The target is a DUF2750 domain-containing protein from Bacillaceae.

Target sequence: MKKEDRKKKLALLIEKQKAKIKEGYGALFDECIAALGDGVTIFSDNKSEELYDLFEDHVPFTDWGRLDWEKFNNPVNINNIVDLTDLLNTEEGIEIYWSHDKFPVLKAKFDNIEKALDDVIAVSADTFLYVRGKYVVEINHEGEITLGYLDNGFFNGCVDP

Starting binder sequence: MRRYFDPSDANYREYYSGVTFDPANEGRYSAFPFELGALLLDGGSDEEIAAAMRKYNITPEQYDYMGDNRFAIKKAKRNVRAAAASGKYKPR

In silico complex, binder last:
């Protein structure tokens, strides 16, 4: 990489960092925070990167960044997010992850996420709702909702026949 | 490199409308992520990325989806590093 190209790239990264610090993560993220209400936990940037690393280590992804549903036992297709009410513990804090761009990890209760769903999924292309060791929900950019249960990570190698 | 999509100015659903990653096309969808991961780790140029896109018939929307997806990029880089460590890939 030429010196001028490194300087240009560095200047772009610095400008992007300043915009993030000054304005936060953008209007759609701010609307998501507001819609989730006072009970939302917002993790620091450093903690969020640790949580993203752990999330990817615990669930299987395809080479293109969708969950690899072939590696889950009995994934469940969901027609409407409200149908998850009977399937999930609504008192647990649920972590929210996004596929595109870097956003903090959020944590909120299911009832708040359901009420704010349009604002939560608007932040990025794909949205993931995660309770460590229990389940993951993928809400993709086409609006498909899929639930996978987790016992201790990936299941093709962990589940006895 | 043309790698960043500004979410403050964009409608994700409209931009990615019709972009699919059907597992039946896995050969194509595994080979390009690997080559992109290698180019990113080795400091590949925009021209080299464009050549890889032409080689695998990757559309701009598919490239933006994969290239801005943090899970896809992390996996691609991890796969390249593993191949390099095992001797199956030679870094430039």
């Amino acid at each position: 990489m030429k010196k001028e190209d490194r300087k240009k790239k560095l200047a772009l990264l610095i400008e992007k960092q300043k915009a993030k610090i000054k304005e936060g993560y953008g209007a759609l993220f701010d609307e998501c925070i507001a819609a989730l209400g006072d009970g939302v936990t917002i993790f620091s940037d450093n903690k969020s990167e640790e949580l993203y690393d752990l999330f990817e280590d615990h669930v299987p992804f395809t080479d293109w960044g969708r969950l690899d549903w072939e590696k889950f036992n009995n994934p469940v297709n969901i027609n409407n997010i409200v149908d998850l009410t009977d399937l999930l513990n609504t008192e647990e804090g649920i972590e929210i992850y996004w596929s595109h761009d870097k956003f903090p990890v959020l944590k909120a209760k299911f009832d708040n996420i359901e009420k704010a769903l349009d604002d939560v999924i608007a932040v990025s292309a794909d949205t993931f709702l995660y309770v460590r060791g229990k389940y993951v929900v993928e809400i993709n950019h086409e609006g498909e909702i899929t639930l996978g249960y987790l016992d201790n990570g990936f299941f093709n190698g962990c589940v006895d026949p | 490199m043309r790698r960043y999509f500004d979410p403050s100015d964009a409608n994700y659903r409209e931009y990615y409308s019709g972009v699919t990653f059907d597992p039946a096309n896995e050969g194509r969808y595994s080979a390009f992520p690997f080559e992109l991961g290698a180019l990113l780790l080795d400091g590949g140029s925009d021209e080299e990325i464009a050549a890889a896109m032409r080689k695998y018939n990757i559309t701009p929307e598919q490239y933006d989806y994969m290239g801005d997806n943090r899970f896809a990029i992390k996996k691609a880089k991890r796969n390249v590093r593993a191949a390099a460590a095992s001797g199956k890939y030679k870094p430039r």

All structures and effects on binding described here are computer predictions, not measurements.

Y29R with K75T: predicted binding holds steady versus the starting binder, which remains the current lead. Binder Y29 lies against target W64 and makes a backbone hydrogen bond to it, whereas R29 finds no lasting partner. In helix 5, T75 still touches target T62 and D63, but loses the lysine's salt bridge to D63 and its hydrogen bond to the F61 backbone. These interactions appear dispensable here.

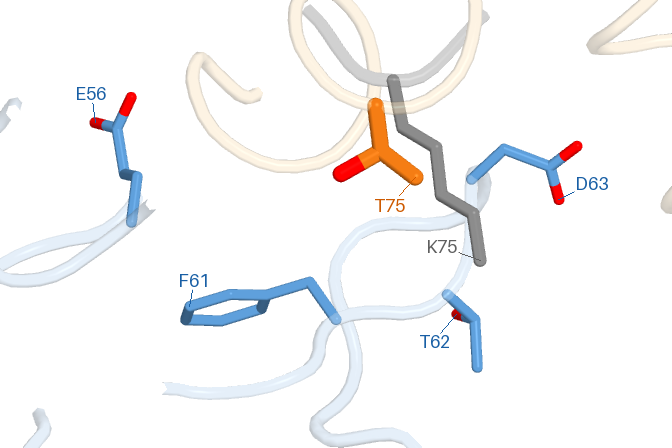
K75T beside target F61, T62 and D63, with the old side chain in gray, the new one in orange and target residues in blue. Dashes in these pictures mark polar contacts in a single prediction; the text counts only contacts that most of the models share.

The predicted verdict on D64E with N69D is greatly reduced binding. Binder D64, in helix 4, only grazes target H100, while N69 in the following loop rests against it. The variant cannot be placed reliably, so its contacts are unknown. One possible cause is the extra negative charge at position 69, facing an already acidic surface.

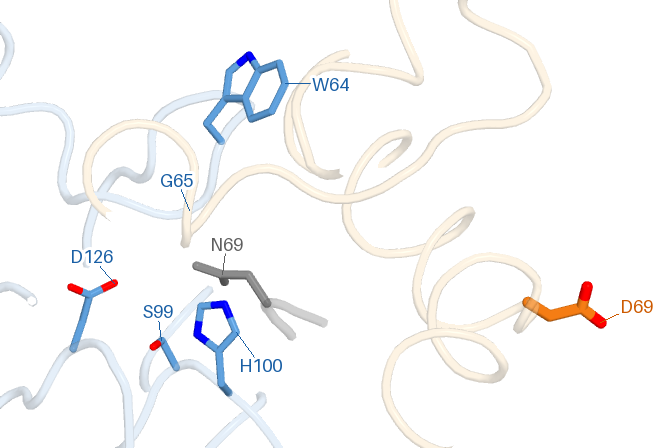
N69D overlaid on the earlier pose, near target W64, G65 and H100.

If the binder undergoes R13H, S30R and A72Y, its complex with the target is expected to form far less readily. In the current lead, R13 touches target I121, S30 hydrogen-bonds to target D63, and A72 sits against target W64. No dependable pose emerges for the variant. Replacing small side chains with large ones beside D63 and W64 may crowd that loop, though no single edit can be blamed.

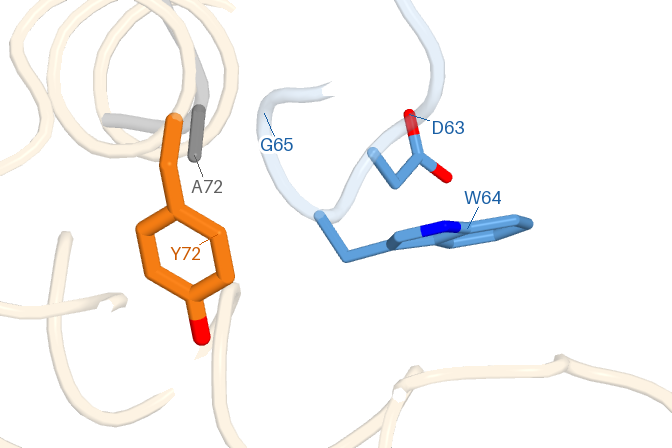
A72Y with target D63, W64 and G65.

The modelled interaction made by the D64E, F71Y and A72L variant loses much of its strength against the current lead. Binder F71 occupies a largely aromatic pocket that includes target Y52, F55, F61 and F128. Tyrosine would bring a hydroxyl into this pocket, and leucine at 72 would add bulk against target W64. Either could be costly, as could the recurring D64E, but the pose is too uncertain to tell.

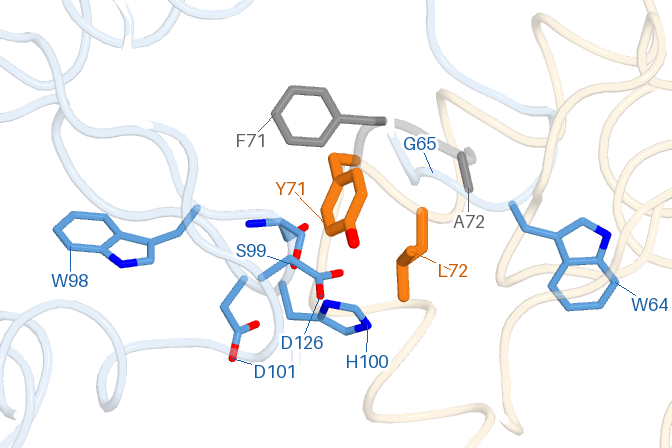
F71Y and A72L overlaid on the earlier pose, near target W64, W98 and S99.

In comparison to the current lead, the binder carrying D64P and Y65F shows a large predicted loss of affinity. Binder Y65 lies against target H100, D126 and H141, with hydrogen bonds to D126 and, through the backbone, H100. F65 keeps only the H141 contact. Although P64 gains a backbone hydrogen bond to H100, the binder shifts and its Y12 leaves target H100, S124 and A125. The missing hydroxyl may have anchored this region, or proline may distort helix 4.

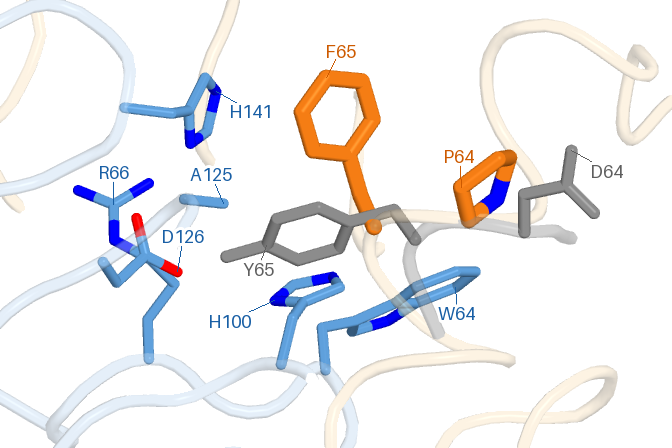
Y65F and D64P near target H100, D126 and H141.

F21Y, M66L and F71V: predicted binding deteriorates sharply versus the current lead. Binder F21 and M66 both help enclose target W64, and F71 fills the aromatic pocket. The variant has no trustworthy pose. Valine is probably too short to fill the space a phenyl ring leaves, though the changes around W64 may also contribute.

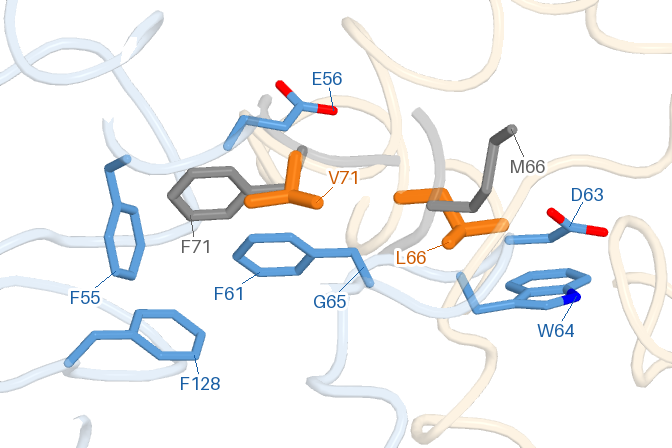
F71V and M66L overlaid on the earlier pose, near target F55, F61, W64 and F128.

For F71V with K74E, the computed verdict is severely reduced binding, again without a reliable pose. Binder K74 forms salt bridges with target D53 and E56, so glutamate would turn attraction into repulsion next to an underfilled pocket. Every variant that replaces F71 fares badly, which suggests that the ring matters, although it is never edited alone.

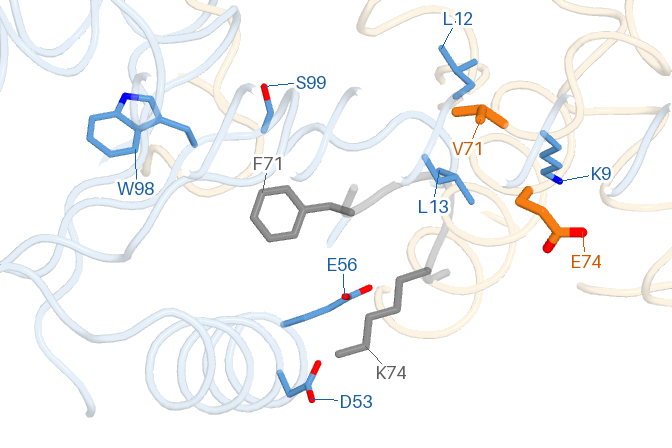
F71V and K74E overlaid on the earlier pose, with target D53, E56, W98 and S99.

With E26R and K74S, the complex is predicted to form more readily, and this variant becomes the current lead. Binder E26, in helix 2, has no steady partner, but R26 lies against target W64 and forms salt bridges with target D68 and E70. S74 replaces the lysine's salt bridges with a hydrogen bond to target E56, which also pairs with binder R78. Meanwhile, binder F32, P33 and I58 lose touch with W64. Arginine suits the acidic patch, but the gain belongs to the two edits together.

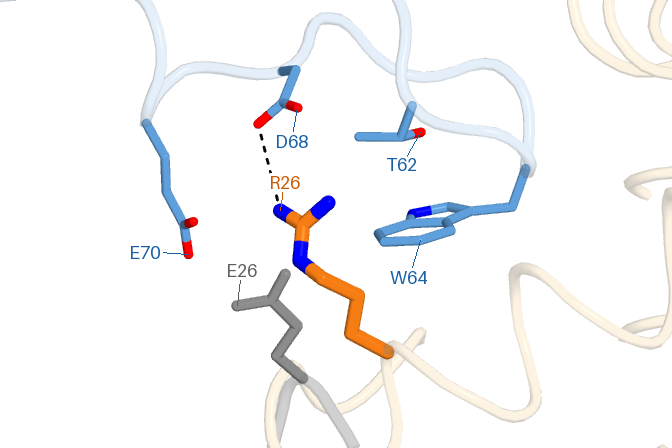
E26R with target W64, D68 and E70.

The interaction made by the R13H and S17L variant is predicted to weaken greatly against the current lead. Binder R13 only brushes the target around I121 and H141, and H13 makes no stable contact. Position 17 skims target E142 as either serine or leucine. The pose moves, and binder Y12 loses its contacts with target H100 and S124 and its hydrogen bond to D101. That displacement may account for the loss, but the slight contacts at the edited positions do not explain why it happens.

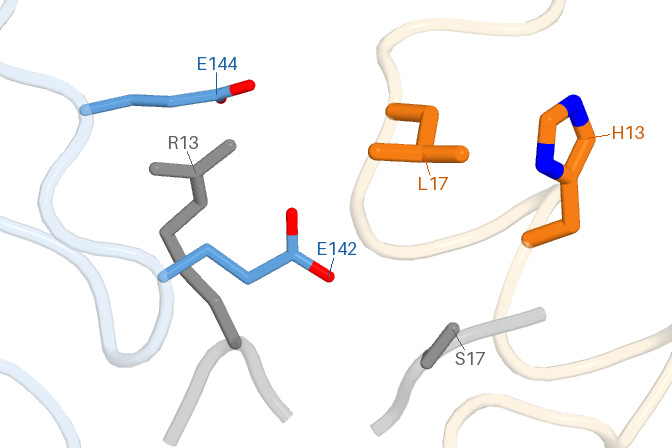
R13H and S17L near target E142 and E144, with the old binder overlaid on the new pose.

Compared with the current lead, the binder carrying Y12L, N69Q and R70L shows a steep drop in computed affinity. Binder Y12 and N69 both touch target H100, and Y12 also hydrogen-bonds to D101. Binder R70 forms a salt bridge with target E49, leans on Y52 and pairs its backbone with that of S99. The variant's placement is unresolved, but leucine can supply neither the tyrosine's hydroxyl nor the arginine's charge.

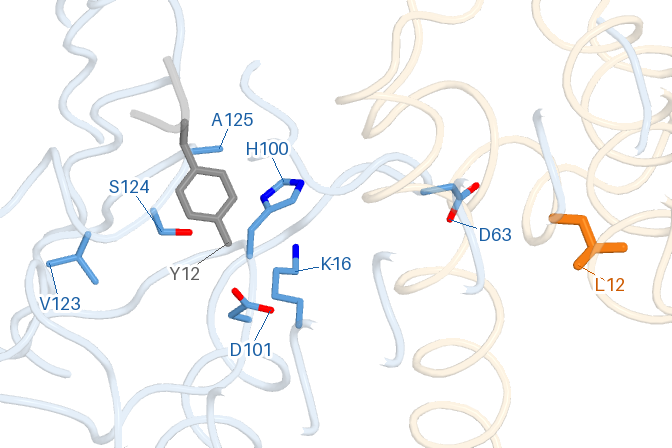
Y12L overlaid on the earlier pose, near target H100, D101, S124 and A125.

N11L, P33M and S74K: predicted binding improves over the current lead, and all three edits are carried forward. Binder N11 has no regular contact, whereas L11 reaches a hydrophobic patch formed by target L28 and A122. M33 touches target D63, as the proline does. Restoring K74 recovers the salt bridges to target D53 and E56, while binder R78 lets go of E56. The pose also adjusts, and binder Y65 gains a hydrogen bond to target R66. Added nonpolar burial and restored charge pairing are both plausible sources of the gain.

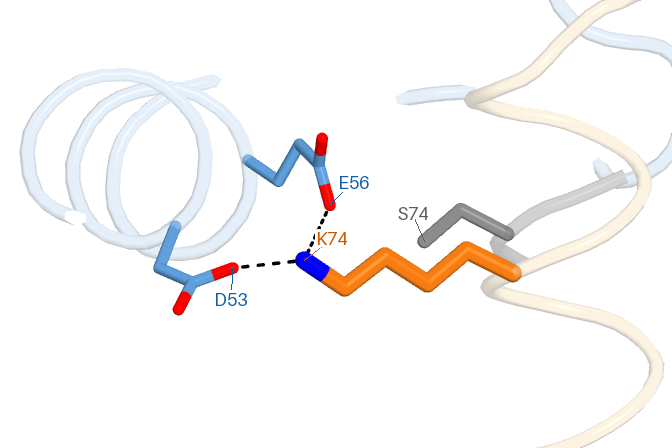
S74K with target D53 and E56.

The verdict on R3D with R13H is essentially unchanged predicted binding, so the current lead stays. Binder position 3 has no steady contact with either side chain. R13 now touches target I121 and H141 and hydrogen-bonds to the I121 backbone. H13 keeps these contacts and adds hydrogen bonds to the backbone of target S124 and A125, with no evident benefit. Histidine is therefore tolerated in this setting, and the earlier losses involving R13H may reflect its companion edits or the different leads.

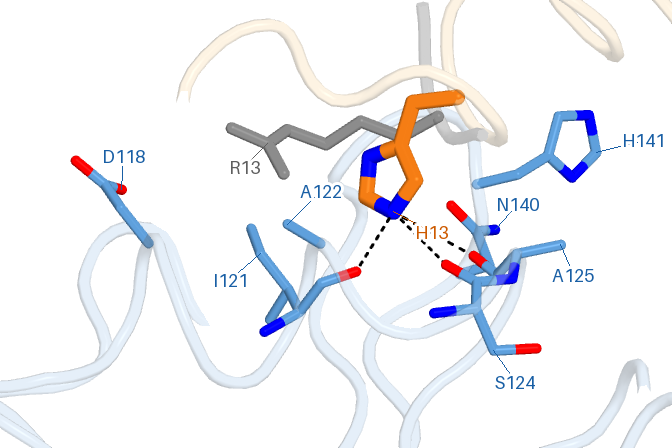
R13H near target I121, S124, A125 and H141.

If the binder undergoes Y4D, R26E and T59S, the modelled complex forms about as readily, and the edits are not kept. Binder positions 4 and 59 have no lasting target contact before or after. E26 still lies against target W64, but gives up the salt bridges to target D68 and E70 and places a like charge near E70. Those bridges thus seem unnecessary in this lead, a reason for caution in crediting E26R with the earlier gain.

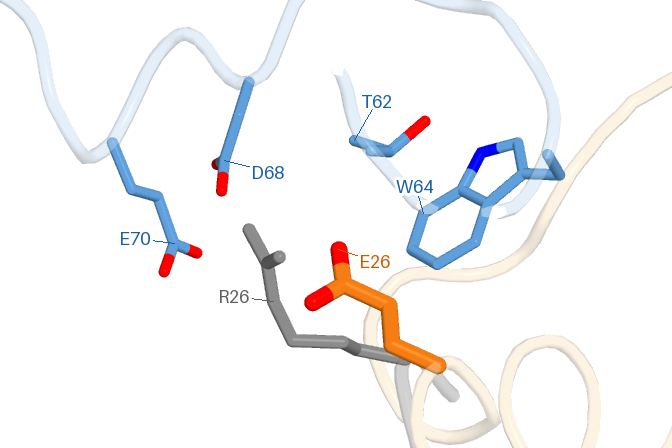
R26E with target W64, D68 and E70.

The interaction made by the F5R and R13H variant roughly keeps the predicted strength of the current lead, which is retained. Binder F5 has no steady partner, while R5 forms a salt bridge with target E31. H13 again hydrogen-bonds to the backbone of target I121, S124 and A125. The extra polar contacts may bring little because they compete with water.

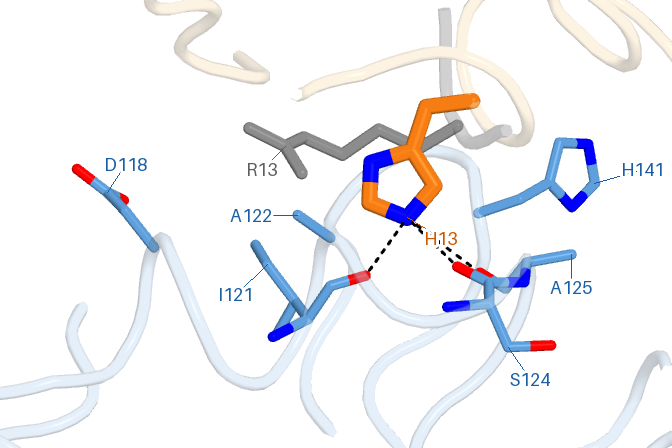
R13H beside target I121, A122, S124 and A125.

In comparison to the current lead, the binder carrying R2M and D46S shows no real change in expected affinity and is set aside. Neither position, one near the binder's N terminus and the other in helix 3, engages the target before or after. A new hydrogen bond from binder N69 to the backbone of target G65 makes no apparent difference.

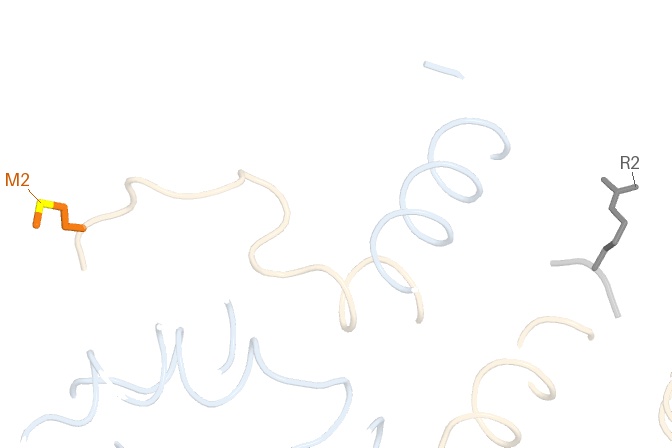
R2M, with the old binder overlaid on the new pose and no target residue close enough to draw.

P60E with R70K: computed binding stays about level with the current lead, and neither edit is adopted. Binder position 60 remains without a steady contact. K70 loses the salt bridge to target E49 but keeps the contact with Y52 and the backbone pairing with S99, and it hydrogen-bonds to the backbone of W98 and D101. Binder Y65 also loses its bond to target R66. Lysine seems to substitute adequately by finding other polar partners.

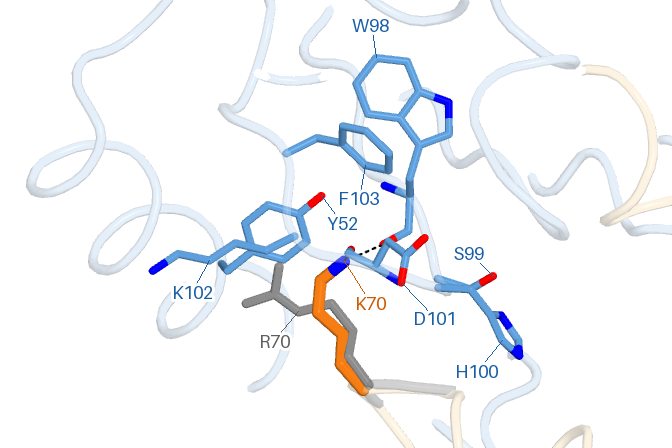
R70K among target Y52, W98, S99 and D101.

The predicted verdict on D6Y with M66H is reduced binding, so the current lead stands. Binder position 6 has no stable contact in either form. H66 touches target W64 as methionine does, but the pose shifts. Binder F21 and E61 find new contacts, while Y12 leaves target H100, R26 loses its salt bridge to target D68, and Y65 loses its bond to target R66. A rigid, polar imidazole may fit against tryptophan less well than flexible methionine, though D6Y could also play a part.

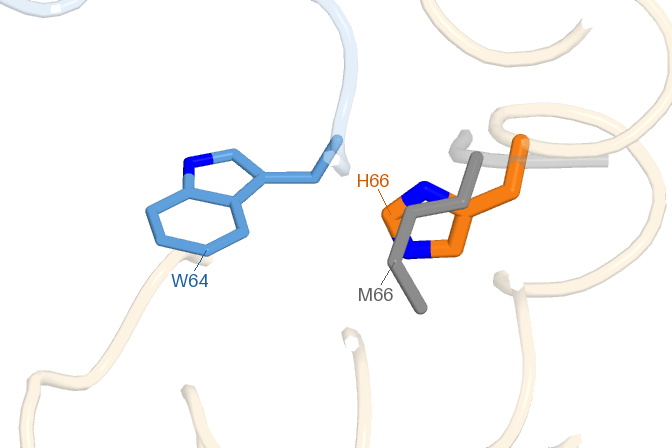
M66H against target W64.

The best design overall is the lead produced by N11L, P33M and S74K. It differs from the start by N11L, E26R and P33M, has a confidently modelled interface, and is predicted to bind far better.

Final binder sequence: MRRYFDPSDALYREYYSGVTFDPANRGRYSAFMFELGALLLDGGSDEEIAAAMRKYNITPEQYDYMGDNRFAIKKAKRNVRAAAASGKYKPR

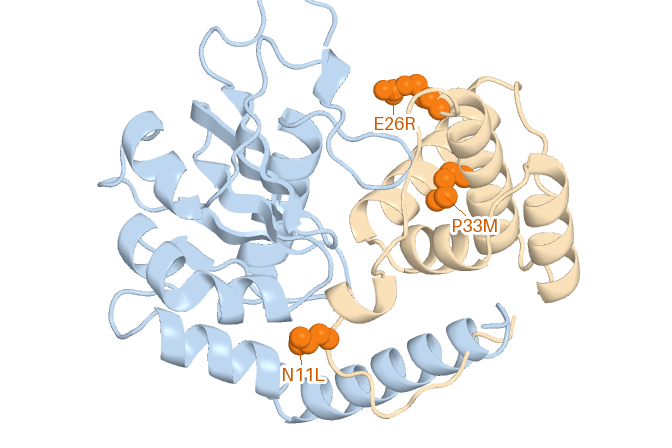
The whole final complex, with the target in pale blue, the binder in pale orange and side chains that differ from the start as orange spheres.

For this target, the predictions favor a binder that fills the aromatic pocket and encloses the exposed tryptophan. That means phenylalanine at binder position 71, among target Y52, F55, F61, W98 and F128, and nonpolar surfaces from binder F21, M66 and a small A72 around target W64. They also favor tyrosines at binder positions 12 and 65, whose rings flank target H100 and which hydrogen-bond to D101 and D126 respectively. Leucine at binder position 11 extends the interface to target L28 and A122. Because the edits come in groups, these preferences are inferences.

The acidic target surface suits arginine or lysine at binder position 70 and lysine at 74, although serine at 74 is workable. The salt bridges from binder positions 26 and 75 appear optional, and additional polar contacts from positions 5 and 13 bring no predicted gain. The changes to avoid are those seen in variants with weaker predicted binding: replacing F71, removing the tyrosine at 12 or 65, adding bulk at 30 or 72, substituting D64 or M66, placing leucine at 17 or 70, and introducing negative charge at 69 or 74.